Mutations in a nanobody designed against a DUF5666 domain-containing protein

The target was a DUF5666 domain-containing protein: MTRHLLCLALLFGATASVQEQAQAVTTTQASIPGKGKYMGVIAKIDATKGVLGMKTKSGKPLMVKATAKTKVIIAGKPAKFSDLAVGDKIVVKGKLDKKKKVVIAALIASK

The starting nanobody, numbered sequentially rather than by an antibody scheme, was: EVQLVESGGGLVQAGGSLRLSCVASGIIISKAFMAWYRQPPGNERDWVATIFGSAIDYADSVKGRFTVSRDNAKNTLYLQMNSLEPEDTATYYCWDGPNDIWGQGTLVTVSS

All structures and binding outcomes described here were computed predictions, not measurements.

1. A55G removed the methyl group of a binder CDR2 residue that rested against target P61. Under this variant, interaction with the target was predicted to be disfavoured, and the starting design remained the baseline. No reliable binding pose emerged. Glycine may have given up a small hydrophobic contact while making the loop more flexible.

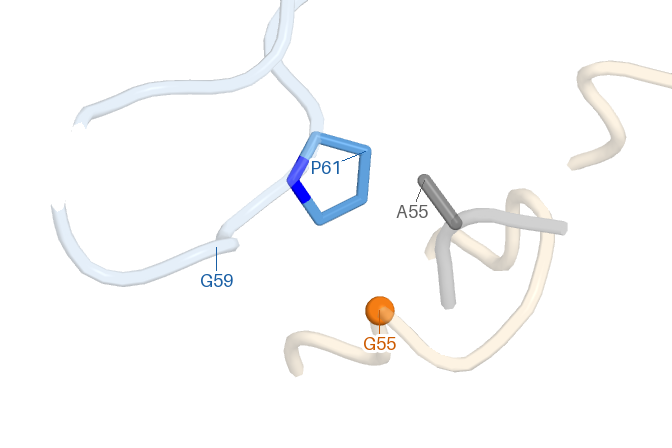
A55G near target G59 and P61, with the old side chain in gray, the new residue in orange and target residues in blue. Throughout, dashed lines are the polar contacts of just the one model drawn; some don't hold up in repeat predictions, and the text doesn't count them.

2. F52Y added a hydroxyl to the CDR2 ring that lay against target A43, K44, G53 and P61. It was evaluated for its effect on binding, and the prediction was unfavourable. The variant could not be placed with confidence. This patch of target strands may have offered neither room nor a hydrogen-bond partner for the hydroxyl.

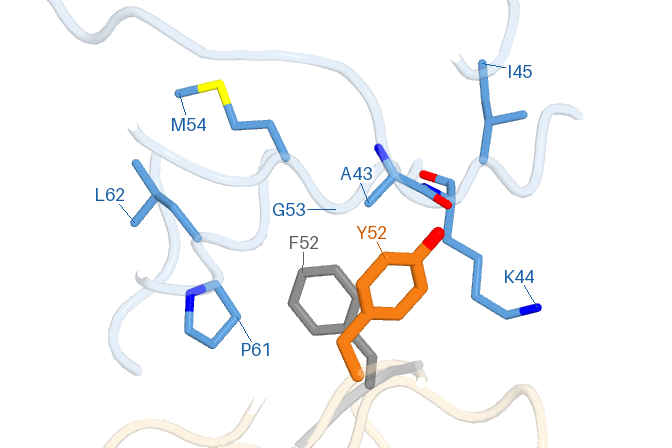
F52Y laid onto the baseline pose, near target A43, K44, G53 and P61.

3. F33R/F52S replaced the same ring together with F33 in CDR1, which touched target G53 and M63. Upon these mutations, the modelled complex formed less readily. Its geometry was uncertain. Exchanging aromatic side chains for a charged one and a small polar one probably removed useful hydrophobic surface, although their effects could not be separated.

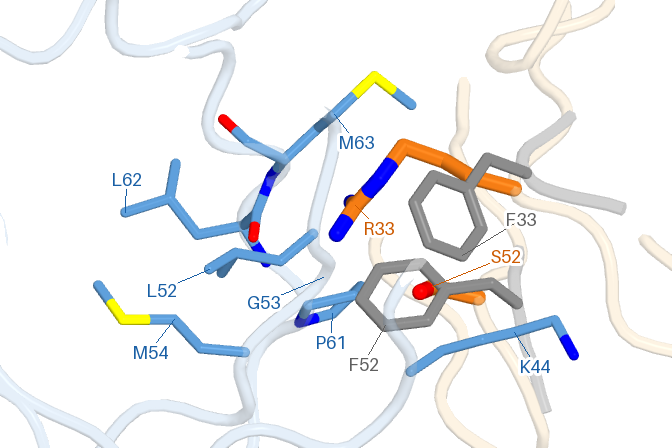
F33R/F52S laid onto the baseline pose, near target K44, G53, P61 and M63.

4. F33V/F52Y changed the same pair of rings, which flanked target G53. The variant showed reduced predicted binding. It yielded no dependable pose. Because F52Y had been unfavourable alone, the result said little about valine at binder position 33.

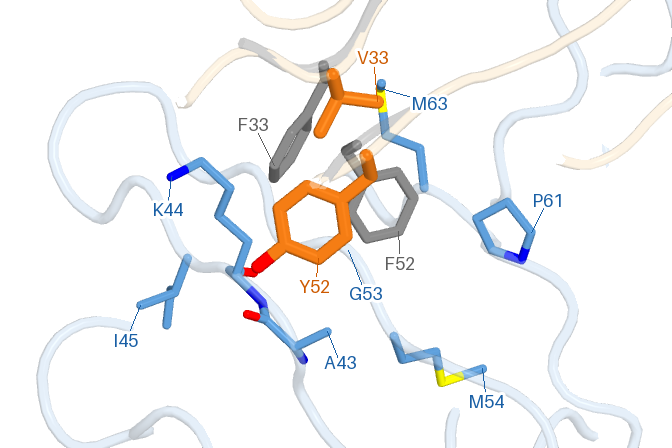
F33V/F52Y laid onto the baseline pose, near target K44, G53, P61 and M63.

5. D57Y replaced a CDR2 aspartate that lay against target K60 and P61. Under this variant, interaction was predicted to be disfavoured. No new contacts could be assigned reliably. A bulky, neutral ring may have suited the neighbouring lysine less well than a short acidic side chain.

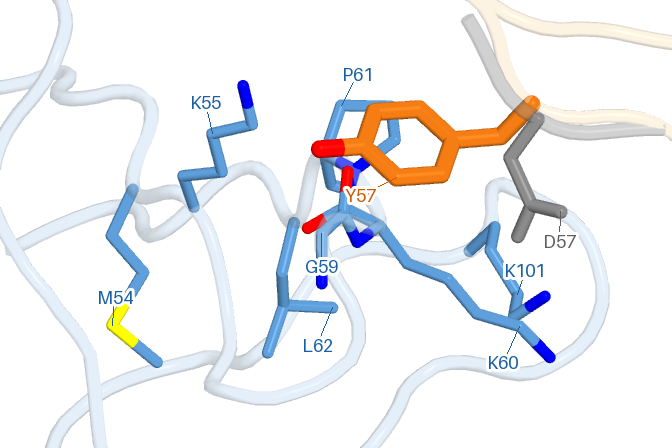
D57Y laid onto the baseline pose, near target K60, P61 and K101.

6. G97A added a methyl group in CDR3, where glycine only grazed target M63. The computed effect on binding was favourable, and the variant became the baseline. A97 settled against M63, binder T50 moved from target P61 to M63, and binder F33 gained contact with target I45 and D46. Hydrogen bonds from binder K31 to target K44 and from binder Y37 to the target K99 backbone were lost. Filling a small gap beside the methionine, and perhaps stiffening the loop, apparently outweighed those losses.

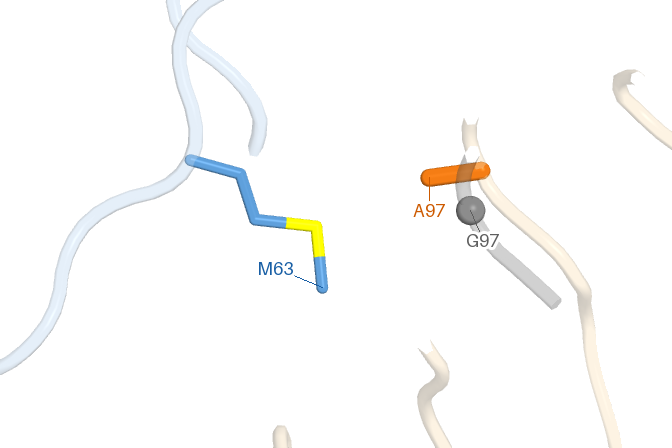
G97A beside target M63.

7. D57P/A97V changed the aspartate next to target K60 and P61 and enlarged the new alanine on target M63. Upon these mutations, the modelled complex formed far less readily. No trustworthy pose was obtained. Proline removed a charge and could have distorted the backbone, while valine could have crowded M63; either might have caused the loss.

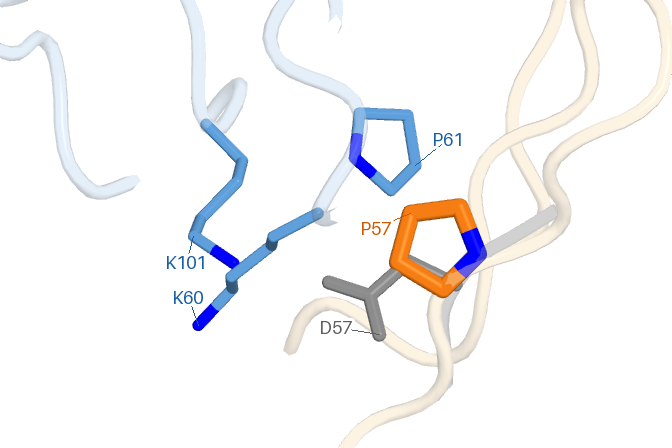
D57P laid onto the baseline pose, near target K60, P61 and K101.

8. D57Q substituted a longer, neutral amide for the aspartate beside target K60 and P61. The variant showed reduced predicted binding. Q57 still touched P61 but no longer K60. This suggested that a short, negatively charged side chain helped to engage the lysine.

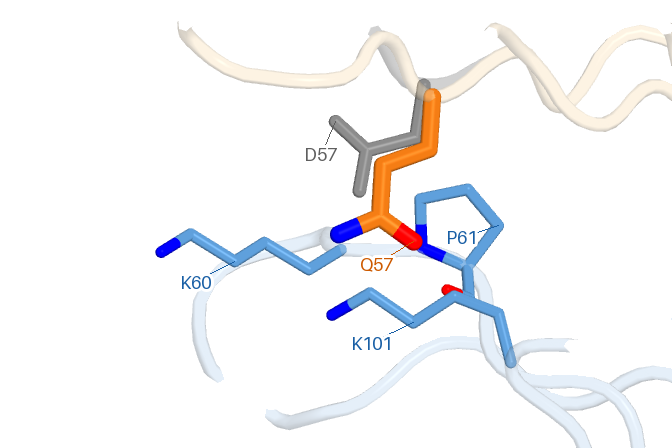
D57Q near target K60, P61 and K101.

9. F52L replaced the ring that, in this baseline, contacted target K44, G53, P61, L62 and M63. Under this variant, interaction was predicted to be strongly disfavoured. The leucine touched A43, G53, M54 and P61, leaving K44, L62 and M63, and binder F33 lost target I45 and D46. Binder D57 gained a salt bridge to target K101 and binder W95 reached M63, but these apparently did not offset a poorer fit at the centre of the site.

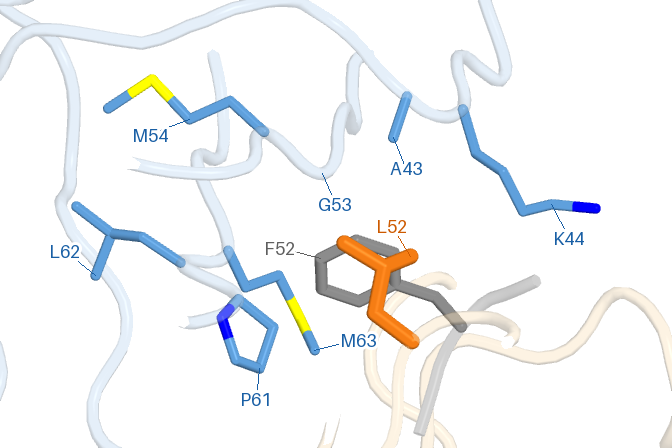
F52L among target A43, K44, G53, M54, P61, L62 and M63.

10. F33M replaced the CDR1 ring that touched target K44, I45, D46, V51, L52 and M63. When it was evaluated for binding, the prediction was favourable, and F33M joined G97A in the baseline. Methionine kept all of those contacts except D46, which binder P98 took up. Binder T50 regained target P61, and binder F52 reached target A43. A flexible hydrophobic chain probably followed the strand surface better than a rigid ring and let its neighbours settle.

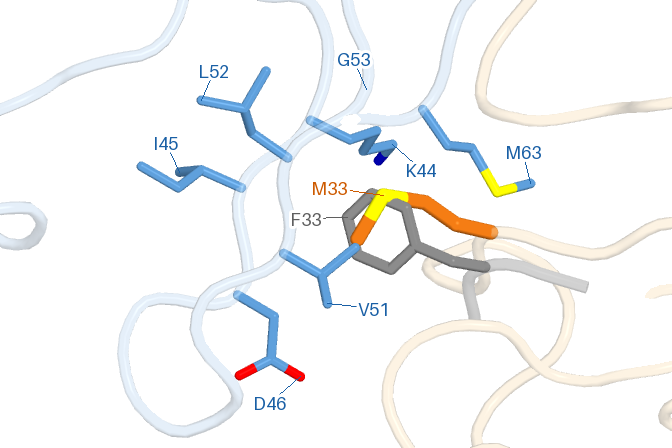
F33M among target K44, I45, D46, V51, L52 and M63.

11. M33Q/N99G replaced that methionine, which lay across target K44, I45, V51, L52 and M63, and a CDR3 asparagine hydrogen-bonded to target K49. Upon these mutations, the modelled complex formed far less readily. Q33 touched K44, L52 and M63 and hydrogen-bonded to the target backbone at V51 and G53, while G99 made no lasting contact. The cost of burying a polar amide, the loss of the K49 bond, or both may have outweighed the new hydrogen bonds.

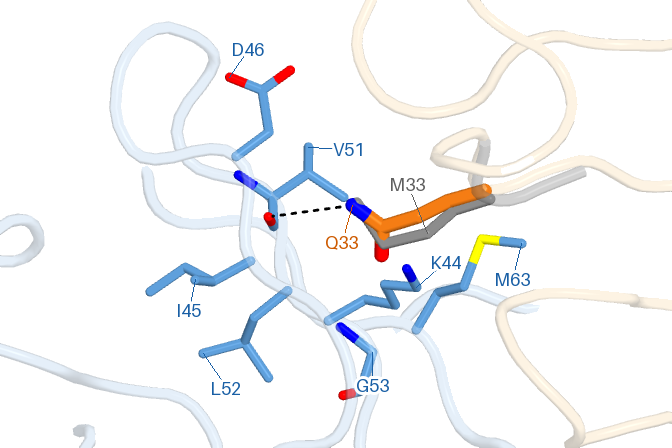
M33Q among target K44, V51, L52, G53 and M63.

12. W95S removed a large CDR3 ring that rested on target K100 and V102. The variant showed reduced predicted binding. Serine made no persistent contact, and the nanobody shifted. Binder D46 formed a salt bridge and binder W47 a backbone hydrogen bond with target K99, while binder M33 left target K44, V51 and L52 and met G53. The tryptophan therefore seemed to help hold the orientation that seated M33.

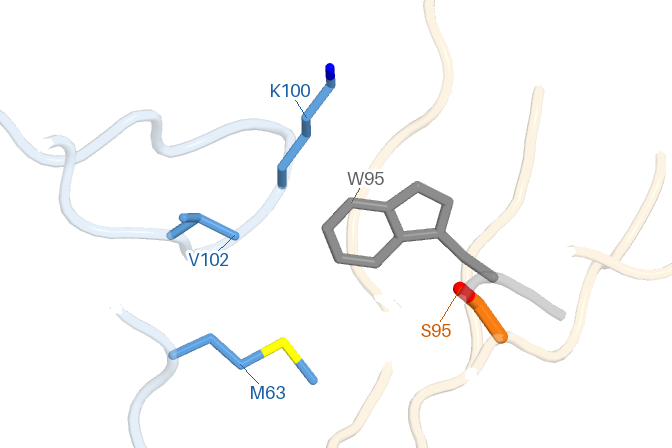
W95S near target M63, K100 and V102.

13. F52M/N99Q replaced the ring that now spanned target A43, K44, G53, M54, P61, L62 and M63, and lengthened the amide bonded to target K49. The computed effect on binding was unfavourable. M52 lost A43, L62 and M63, and Q99 only brushed K49. Binder Y37 gained contact with target K99, while binder P98 lost target V51. The retreat from L62 and M63 resembled that of F52L, although the missing hydrogen bond could also have contributed.

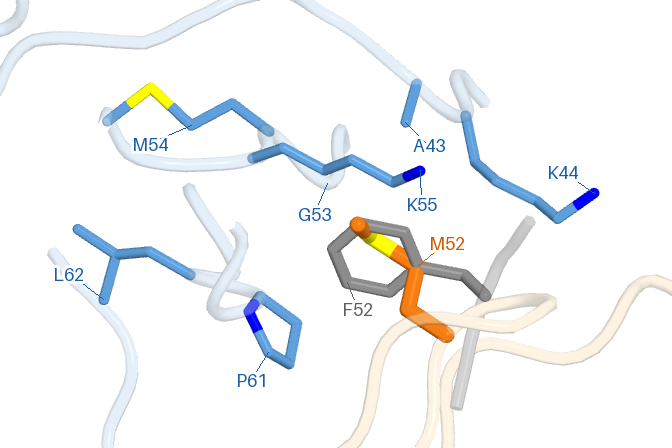
F52M among target A43, K44, G53, M54, P61 and L62.

14. F52I/S54D changed the same broadly contacting ring and a CDR2 serine that scarcely reached target K55. Upon these mutations, the modelled complex formed more readily, and both entered the baseline. I52 contacted target K44, G53, P61, L62 and M63, binder W95 gained M63, and D54 had no stable partner. Unlike leucine and methionine, the β-branched isoleucine preserved contact with L62 and M63, suggesting a better-matched shape. D54 might have added long-range attraction to the lysine-rich surface, but neither mutation was tested alone.

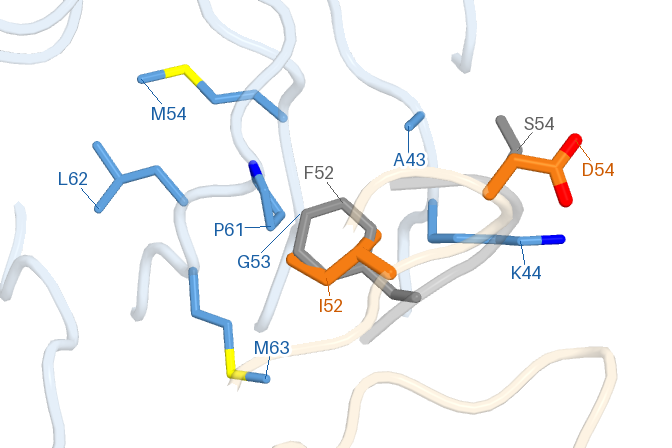
F52I/S54D near target K44, G53, P61, L62 and M63.

15. T50S removed a methyl group from a CDR2 threonine that sat against target P61 and M63. Under this variant, interaction was predicted to be disfavoured. Serine made only marginal contact with either residue. Since the hydroxyl remained, the methyl had probably supplied the useful packing against these nonpolar side chains.

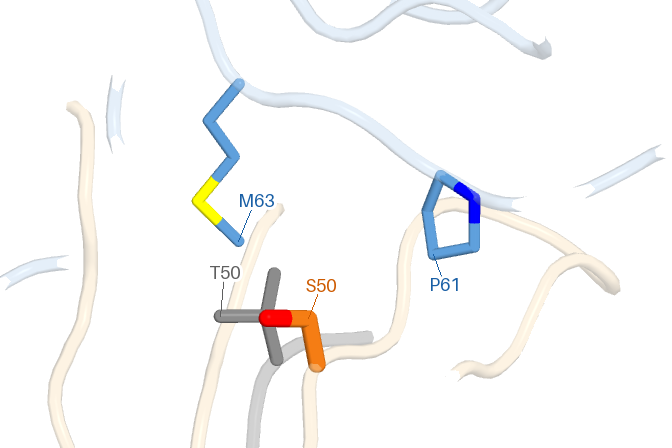
T50S beside target P61 and M63.

16. M33F restored the original ring where methionine now touched target K44, I45, V51 and L52. The variant showed greatly reduced predicted binding. Phenylalanine kept K44, V51 and L52 and exchanged I45 for G53. That modest change did not explain the size of the loss, but the preference for methionine held with either phenylalanine or isoleucine at binder position 52.

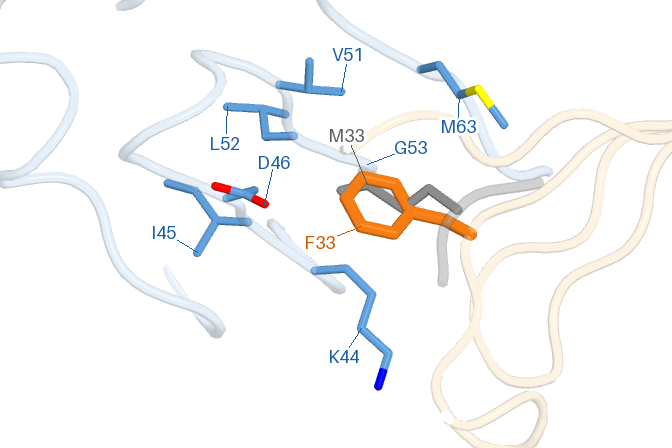
M33F among target K44, I45, V51, L52 and G53.

17. D100N neutralised a CDR3 aspartate that formed a salt bridge with target K100. Its computed effect on binding was roughly neutral, and the baseline kept D100. Asparagine hydrogen-bonded to the same lysine, suggesting that a polar partner sufficed there without a full charge.

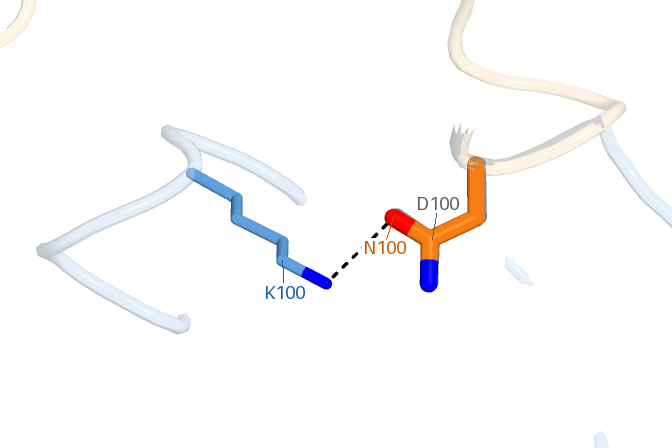
D100N beside target K100.

18. I52W/D57E enlarged both the isoleucine on target K44, G53, P61, L62 and M63 and the aspartate that touched P61 and now formed a salt bridge with target K60. Upon these mutations, the modelled complex formed far less readily. Its arrangement could not be established. Tryptophan may have been too bulky, or glutamate may have carried the charge too far out; their contributions were not separated.

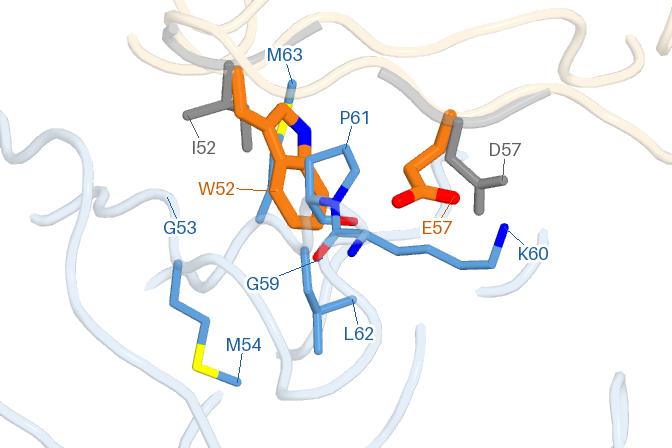
I52W/D57E laid onto the baseline pose, near target G53, K60, P61, L62 and M63.

19. M33T put a short, branched, polar residue in place of the methionine on target K44, I45, V51 and L52. The variant showed greatly reduced predicted binding. Threonine touched only target M63, and binder D57 gained a salt bridge to target K101. The new side chain was probably too short to cover the patch that methionine had occupied.

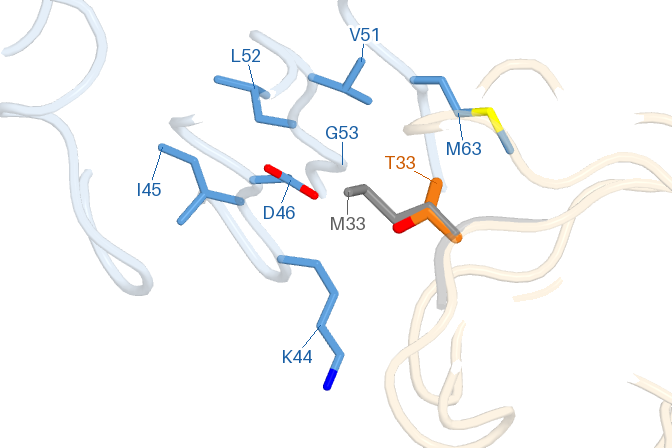
M33T among target K44, I45, V51, L52 and M63.

The best design was variant 14, which carried F33M/F52I/S54D/G97A. It had a confidently modelled interface and was predicted to bind far better than the starting nanobody. Its sequence was: EVQLVESGGGLVQAGGSLRLSCVASGIIISKAMMAWYRQPPGNERDWVATIIGDAIDYADSVKGRFTVSRDNAKNTLYLQMNSLEPEDTATYYCWDAPNDIWGQGTLVTVSS

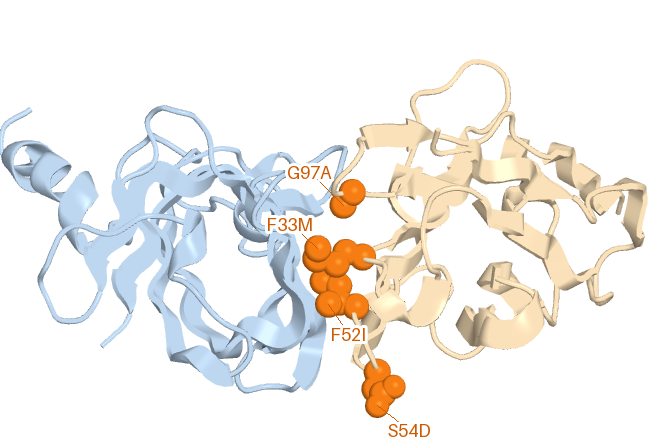
The final complex, with the target in pale blue, the binder in pale orange and the F33M/F52I/S54D/G97A side chains as orange spheres.

Overall, the predictions favoured closely fitted hydrophobic side chains on the target's strands, bordered by polar partners for its lysines. Binder position 33 did best with a long, flexible methionine over target K44, I45, V51 and L52. Position 52 did best with isoleucine, tested only alongside D54, reaching from target K44 and G53 to P61, L62 and M63. The methyl-bearing binder residues T50 and A97 fitted against target M63, and the large ring of binder W95 covered target M63, K100 and V102. Among the polar contacts, the predictions favoured aspartate at binder position 57 beside target K60, and accepted either aspartate or asparagine at position 100. Binder N99 retained its hydrogen bond to target K49, although its own contribution was never isolated.

The predictions argued against trimming binder positions 50, 55 or 95, against phenylalanine or threonine at 33, against tyrosine or leucine at 52, and against larger neutral residues at 57. New salt bridges and hydrogen bonds did not rescue variants that had lost packing at positions 33 or 52, which suggested that this target rewarded hydrophobic fit ahead of additional polar contacts.